# Antibody variants against a Burkholderiaceae bacteriophage protein

The target was a bacteriophage protein from Burkholderiaceae.

Target sequence: MNVVEIKSCESQTTLSLSLYSGDEDEVRFLATISGAPFTGEILASTYVSGPPTALFDAMAASWTGWSGPKCWHAIDGELPLTATTTSLGKVTLIVEMRAASGDYTDTATATLKLEAGSLDRIADDVRSLFSA

Starting Fv, numbered sequentially along each chain: VH: QVQLVQSGAEVKKPGASVKVSCKASGYTFTDYTMHWVRQAPGQGLEWMGYIQLQWGYKSYHQNFKDRVTMTRDTSISTAYMELSRLRSDDTAVYYCARTLDSIDLRIFMGIWGQGTTVTVSS VL: DIVMSQSPSSLSASVGDRVTITCKSSQSIYYDTRNKDALAWYQQKPGKSPKLLIYWASTRLSGVPDRFSGSGSGTDFTLTISSLQPEDFATYYCQQARAKYTFGQGTKLEIK

The predicted pose of the binder on its target:
Amino acid sequence: MNVVEIKSCESQTTLSLSLYSGDEDEVRFLATISGAPFTGEILASTYVSGPPTALFDAMAASWTGWSGPKCWHAIDGELPLTATTTSLGKVTLIVEMRAASGDYTDTATATLKLEAGSLDRIADDVRSLFSA
Amino acid sequence: QVQLVQSGAEVKKPGASVKVSCKASGYTFTDYTMHWVRQAPGQGLEWMGYIQLQWGYKSYHQNFKDRVTMTRDTSISTAYMELSRLRSDDTAVYYCARTLDSIDLRIFMGIWGQGTTVTVSS
Amino acid sequence: DIVMSQSPSSLSASVGDRVTITCKSSQSIYYDTRNKDALAWYQQKPGKSPKLLIYWASTRLSGVPDRFSGSGSGTDFTLTISSLQPEDFATYYCQQARAKYTFGQGTKLEIK
């Protein structure tokens, strides 16, 4: 199983993405947070929203910074990803995990800091994962 | 408040291409998915595909995959559908349709353009 | 493709009648992350764009009169109009939204 690991440059917090299943219309993938005060995992879907590849490609294309947030989310809101920049070549990636069914009461949030110089590699890894 | 306004009727010869536009107003364009649906005279609705407006993700029905191109220009809040190698059975009304805001409704077509009649005739 | 088969293709009824329209999918359209079937019903009047009535098989869109109801699960679905009104003369389409968004062929409802 191919896994992409995206590690915060300022902590042990790591976001891992791996394929779970898929067909021509949808890929299901696991998103895992580890190295934080908690570990968490959620099954997310690319249905209609497409994979998060586009978010990471856009971050890499704008590696010198951007204004406002760049956002990707799965269609049911189970995995909101929000990326903002600082003026100092760092990106803040906020990873939210939400129950996608039932009463939607369980949530978890982790924050990663990414170096602007790492964005091309991260984007390549994510693109390769969702191209398989 | 939300409105989709499509380009005007087109008459084309077999073998040509047509590009239909769908201009959105009254909302932030990129947060949605735009579908294209056609309806031949006296016939039912036929789904052609969609484009995710923020990221450009596309899914086409197999019947159109080799002839359709869906694009958008976010700077003017406009989606496009281009159908190439037209033949007489492509004569139809072509609709754009956008998904709704709420998470429950994001896969359903709630807002429709007025339709664009394309006539393919020699 | 998931094929959506509607029945009947047309029907005539009087104002005040209860009418039902059925729709069968060739395979499950259940969307497991929502625990719901990805089925919609649309109304189209002649010369007009389609209008969404029902989504997730049974949920009525805000502003749709409560005489319209959707039911069913798995592969068998029904649209019911409990007391037919003159403005309900239209063609009705079911549509699956699970994969490639296919429509049923339509049911033309004519009022006597």

All structures and outcomes were computational predictions, untested by experiment.

## Round 1

VL Tyr101→Phe was expected to help and was carried forward. Tyrosine had only grazed target Tyr47 and Val48, whereas phenylalanine packed against both, and VL Lys100 gained a salt bridge to target Glu24. Losing the hydroxyl probably let the ring settle against this nonpolar patch.

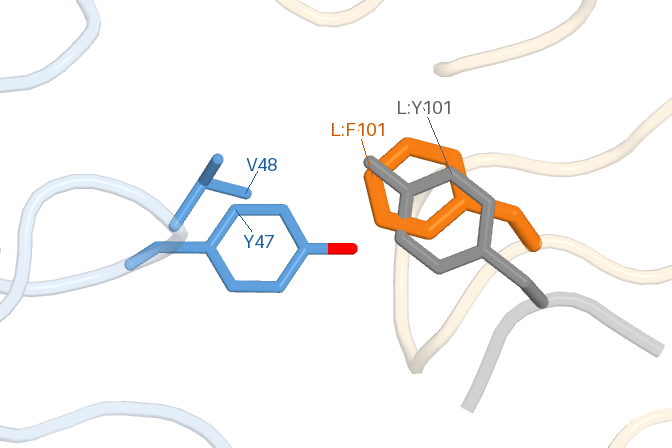
VL Tyr101→Phe beside target Tyr47 and Val48, with the old side chain gray, the new one orange and target residues blue. Dashes in these pictures mark polar contacts in a single prediction; the description keeps to bonds found in a majority of the models.

## Round 2

VH Leu53→Met made no appreciable predicted difference and was not kept. Neither side chain made lasting contact with the target, which may explain why the exchange was tolerated.

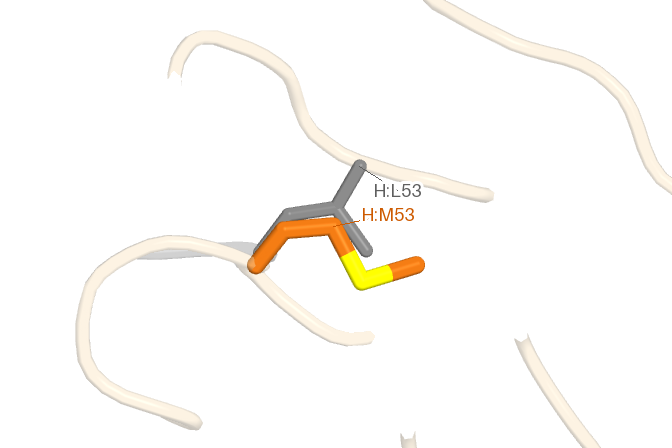
VH Leu53→Met, with no target residue near enough to draw.

## Round 3

For VH Leu100→Gly with VL Ala99→Arg, the predicted effect was positive, and both entered the running best. VH position 100 had no steady target contact before or after. In CDR-L3, alanine had brushed target Asp25 and Tyr47, while arginine formed a salt bridge with target Asp23. Charge pairing was a plausible explanation, although the two mutations were not separated.

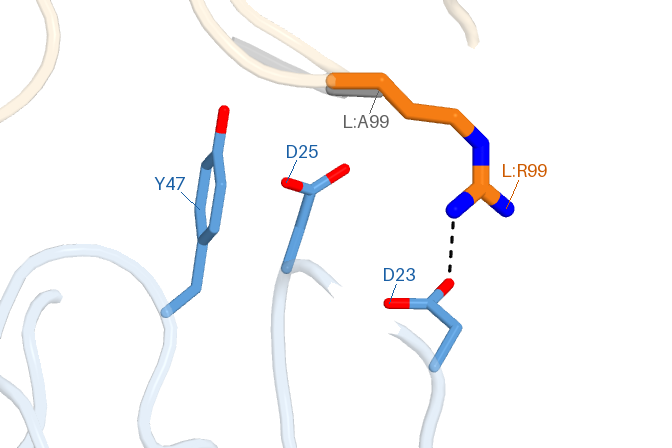
VL Ala99→Arg with target Asp23, Asp25 and Tyr47.

## Round 4

VH Asp31→His with VH Tyr50→Gln was expected to hurt greatly and was discarded. Histidine lost the hydrogen bond and packing that aspartate had made with target His73. Glutamine bonded to the backbone of target Val48 in place of tyrosine's packing on that residue. Either loss could have been responsible.

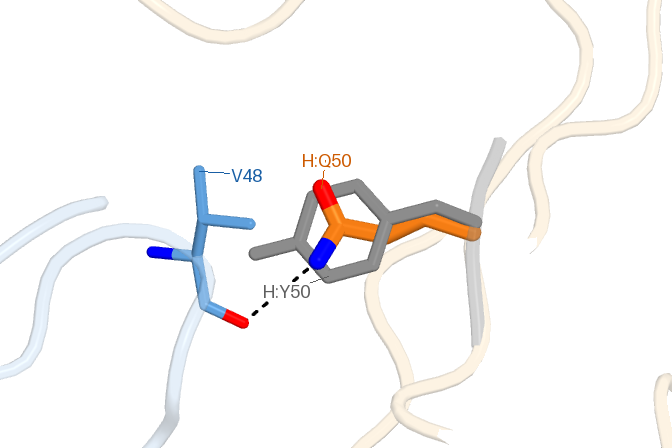
VH Tyr50→Gln beside target Val48.

## Round 5

VH Tyr50→Trp had a negative predicted effect, so tyrosine stayed. Both rings rested on target Val48. Hydrogen bonds to the target backbone appeared elsewhere, but VL Tyr31 lost its hold on target Asp76. The larger ring may have shifted the antibody's seating.

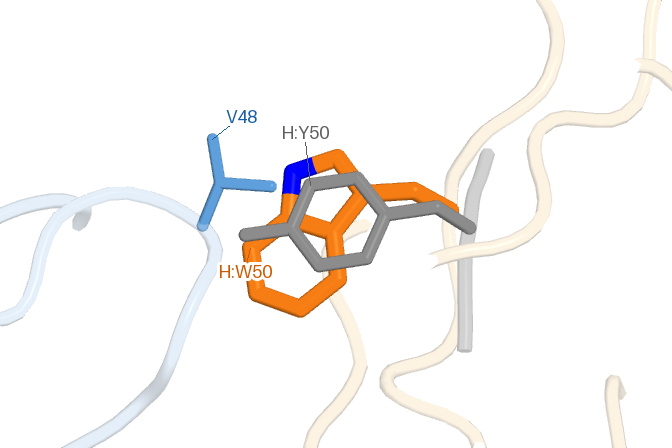
VH Tyr50→Trp beside target Val48.

## Round 6

VL Arg99→Asn was expected to hurt and was dropped. The salt bridge to target Asp23 gave way to a backbone hydrogen bond with target Tyr47, while VL Lys100 lost its own such bond. This suggested that a long, positive side chain suited the acidic stretch better than a short, neutral one.

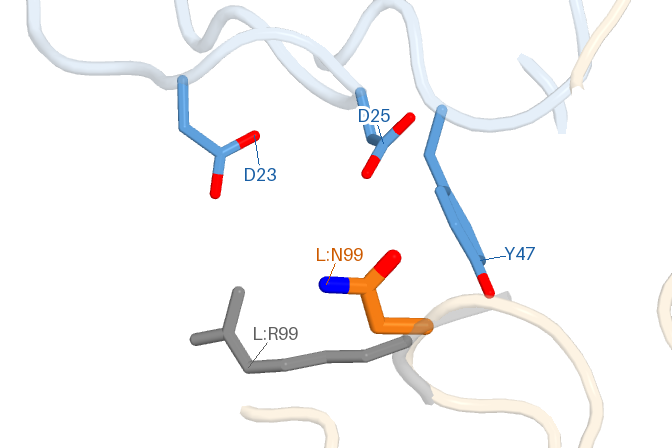
VL Arg99→Asn with target Asp23, Asp25 and Tyr47.

## Round 7

The predicted effect of VH Ile107→Val was neutral, and the running best stood. Both residues packed from CDR-H3 against target Ile75, so isoleucine's extra carbon seemed dispensable. A new salt bridge between VL Arg99 and target Glu26 brought no evident net benefit.

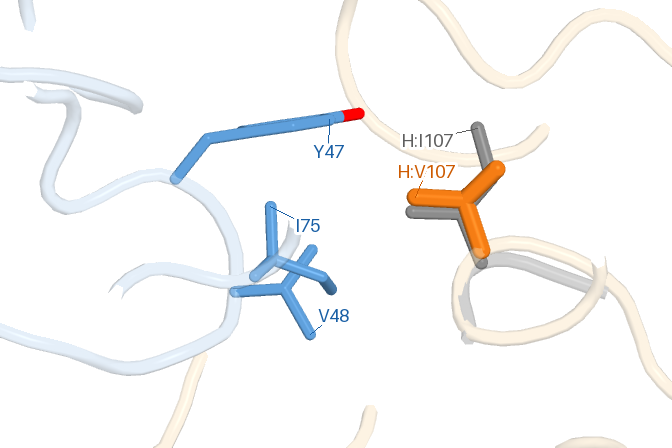
VH Ile107→Val with target Tyr47, Val48 and Ile75.

## Round 8

VH Tyr50→Met was expected neither to help nor to hurt and was not adopted. Methionine preserved the packing on target Val48. Read alongside glutamine and tryptophan, it suggested that this position favored nonpolar contact without excess bulk, and did not need a ring.

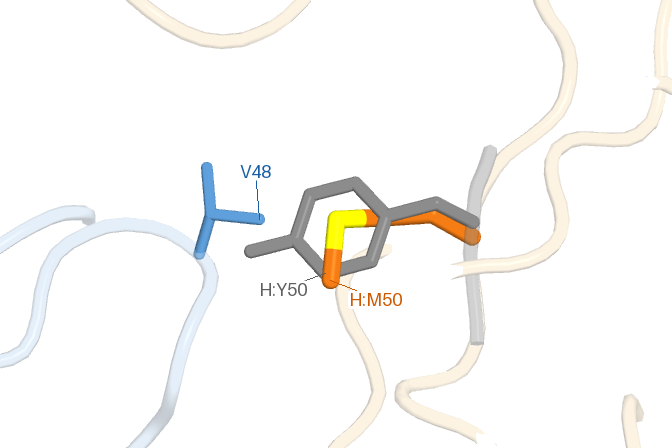
VH Tyr50→Met beside target Val48.

## Round 9

Combining VH Arg106→His with VL Arg34→Gly had a strongly negative predicted effect, and neither was kept. Histidine still lay against target His73 and Ile75 but lacked arginine's hydrogen bonds to them. Glycine gave up packing and a salt bridge with target Asp76, plus a hydrogen bond to the backbone of target Ala100. Both arginines' reach may have mattered, but their shares were unresolved.

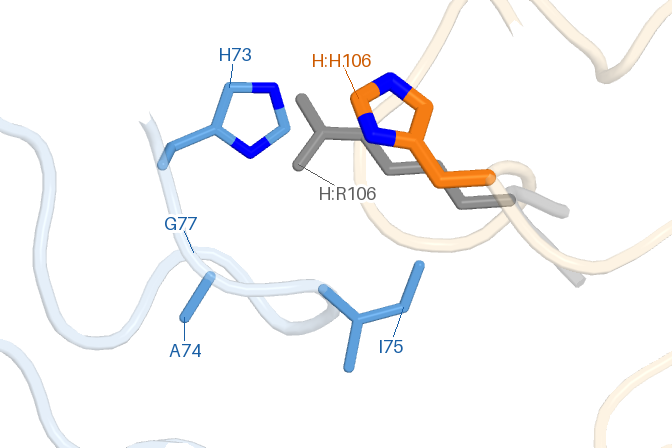
VH Arg106→His with target His73, Ala74, Ile75 and Gly77.

## Round 10

VL Tyr31→Leu with VL Lys100→Arg was expected to hurt severely and was set aside. Leucine, whose side chain cannot hydrogen-bond, scarcely reached target Asp76, where tyrosine had bonded and packed. Arginine kept lysine's salt bridge to target Asp25 and added one to Glu24, but lost the backbone bond to Tyr47. The extra charge pair apparently could not offset the combined losses.

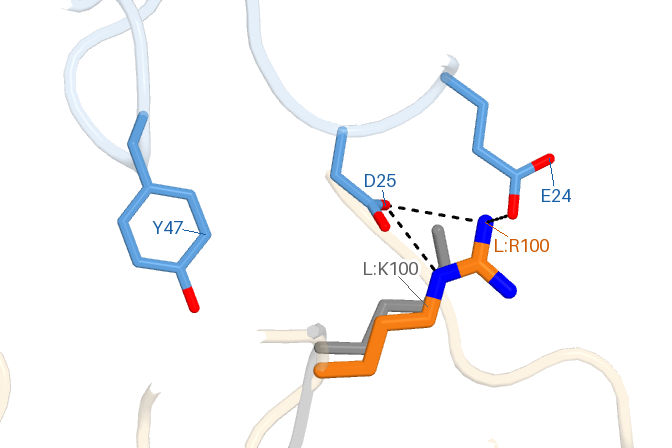
VL Lys100→Arg with target Glu24, Asp25 and Tyr47.

## Round 11

VH Ile107→Arg left the prediction essentially unchanged, and isoleucine remained. Arginine kept the contact with target Ile75, added packing on Tyr47 and formed a salt bridge with Asp76. However, VL Tyr31 lost its contacts with that aspartate, and VL Arg98 its backbone bond to target Tyr47, so gains and losses may have cancelled.

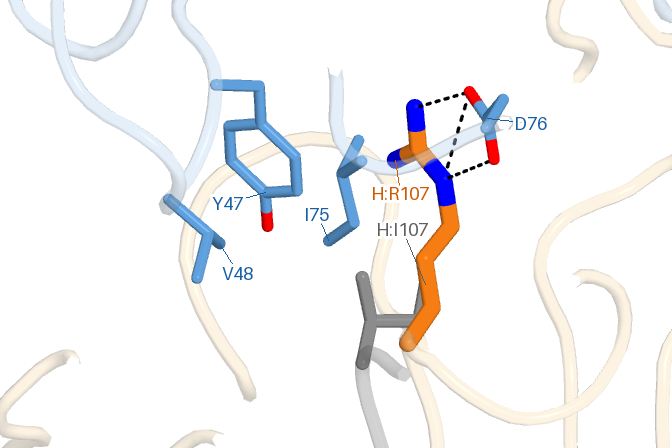
VH Ile107→Arg with target Tyr47, Val48, Ile75 and Asp76.

## Round 12

For VL Arg98→Ser with VL Phe101→Lys, the predicted effect was large and negative, and the pair was rejected. Serine lost the salt bridge to target Glu26 and the backbone bond to Tyr47. Lysine hydrogen-bonded to target Tyr47 but did not replace phenylalanine's packing on Val48. Removing a paired charge and placing another beside a nonpolar patch could each have been costly.

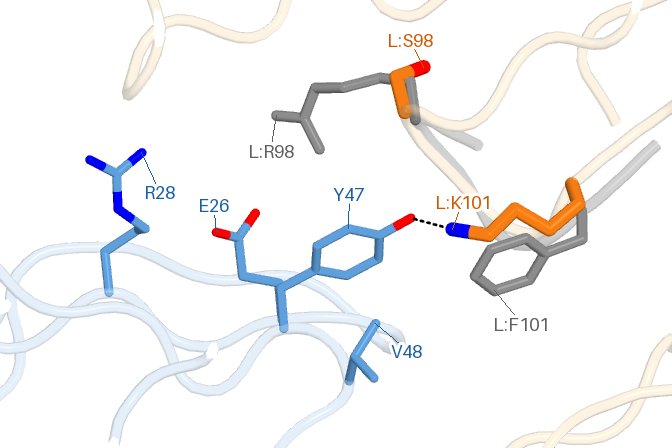
VL Arg98→Ser and Phe101→Lys with target Glu26, Arg28, Tyr47 and Val48.

## Round 13

VL Tyr31→Arg was expected to help and joined the running best. Tyrosine had hydrogen-bonded to and packed against target Asp76. Arginine formed salt bridges with target Glu26 and Asp76, hydrogen-bonded to Ser45, and packed against Tyr47 and Asp76. Linking two acidic residues from CDR-L1 probably outweighed any repulsion from nearby target Arg28.

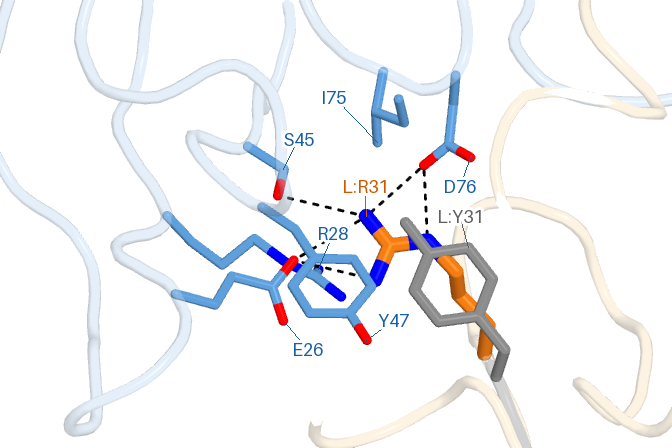
VL Tyr31→Arg with target Glu26, Arg28, Ser45, Tyr47 and Asp76.

## Round 14

VH Tyr57→Arg with VL Arg34→Ser had a negative predicted effect and was not retained. Tyrosine had lain along target Ser49, Gly50 and Pro51, whereas arginine packed on Val48 and Gly50 and bonded to the backbones of Asp25 and Thr46. Serine still touched target Asp76 but offered it no positive charge. Either the altered loop packing or the missing charge might have explained the decline.

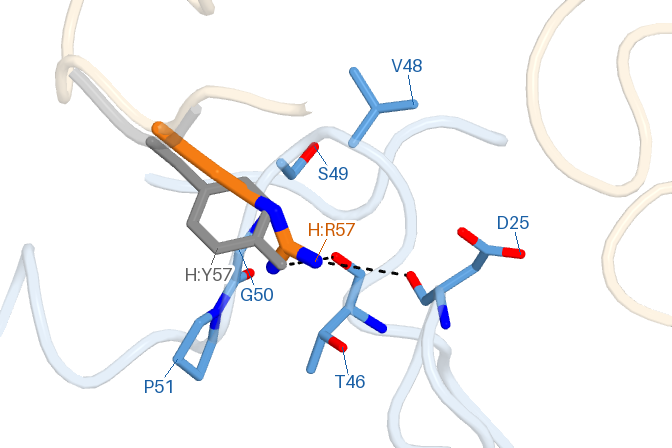
VH Tyr57→Arg with target Asp25, Thr46 and Val48 through Pro51.

## The best design and what the predictions favored

The best design came from round 13 and was predicted to be far better than the start. It carried VH Leu100→Gly and VL Tyr31→Arg, Ala99→Arg and Tyr101→Phe.

Final sequence: VH: QVQLVQSGAEVKKPGASVKVSCKASGYTFTDYTMHWVRQAPGQGLEWMGYIQLQWGYKSYHQNFKDRVTMTRDTSISTAYMELSRLRSDDTAVYYCARTGDSIDLRIFMGIWGQGTTVTVSS VL: DIVMSQSPSSLSASVGDRVTITCKSSQSIYRDTRNKDALAWYQQKPGKSPKLLIYWASTRLSGVPDRFSGSGSGTDFTLTISSLQPEDFATYYCQQARRKFTFGQGTKLEIK

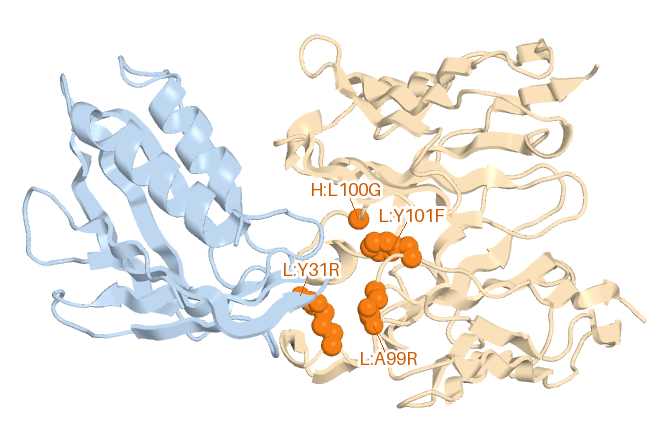
The final complex, with the target pale blue, the binder pale orange and side chains differing from the start as orange spheres.

The predictions favored long, positive side chains facing the target's acidic residues: VL Arg98, Arg99 and Lys100 along target Asp23 to Glu26, and VL Arg31 between target Glu26 and Asp76. Around target Tyr47 and Val48 they favored nonpolar packing, from VL Phe101 and tyrosine or methionine at VH position 50. VH Trp55, never varied, covered target Ala54, Leu55 and Ala58.

They also favored keeping VH Arg106 at target His73, VH Tyr57 along target Ser49 to Pro51 and VL Arg34 at target Asp76, although these, like VL Arg98 and Lys100, were changed only in pairs. VH positions 53 and 107 tolerated the replacements tried. The predictions argued against excess bulk at VH position 50, against shortening side chains that reached acidic partners and, less certainly, against trading packing on target Val48 for hydrogen bonds.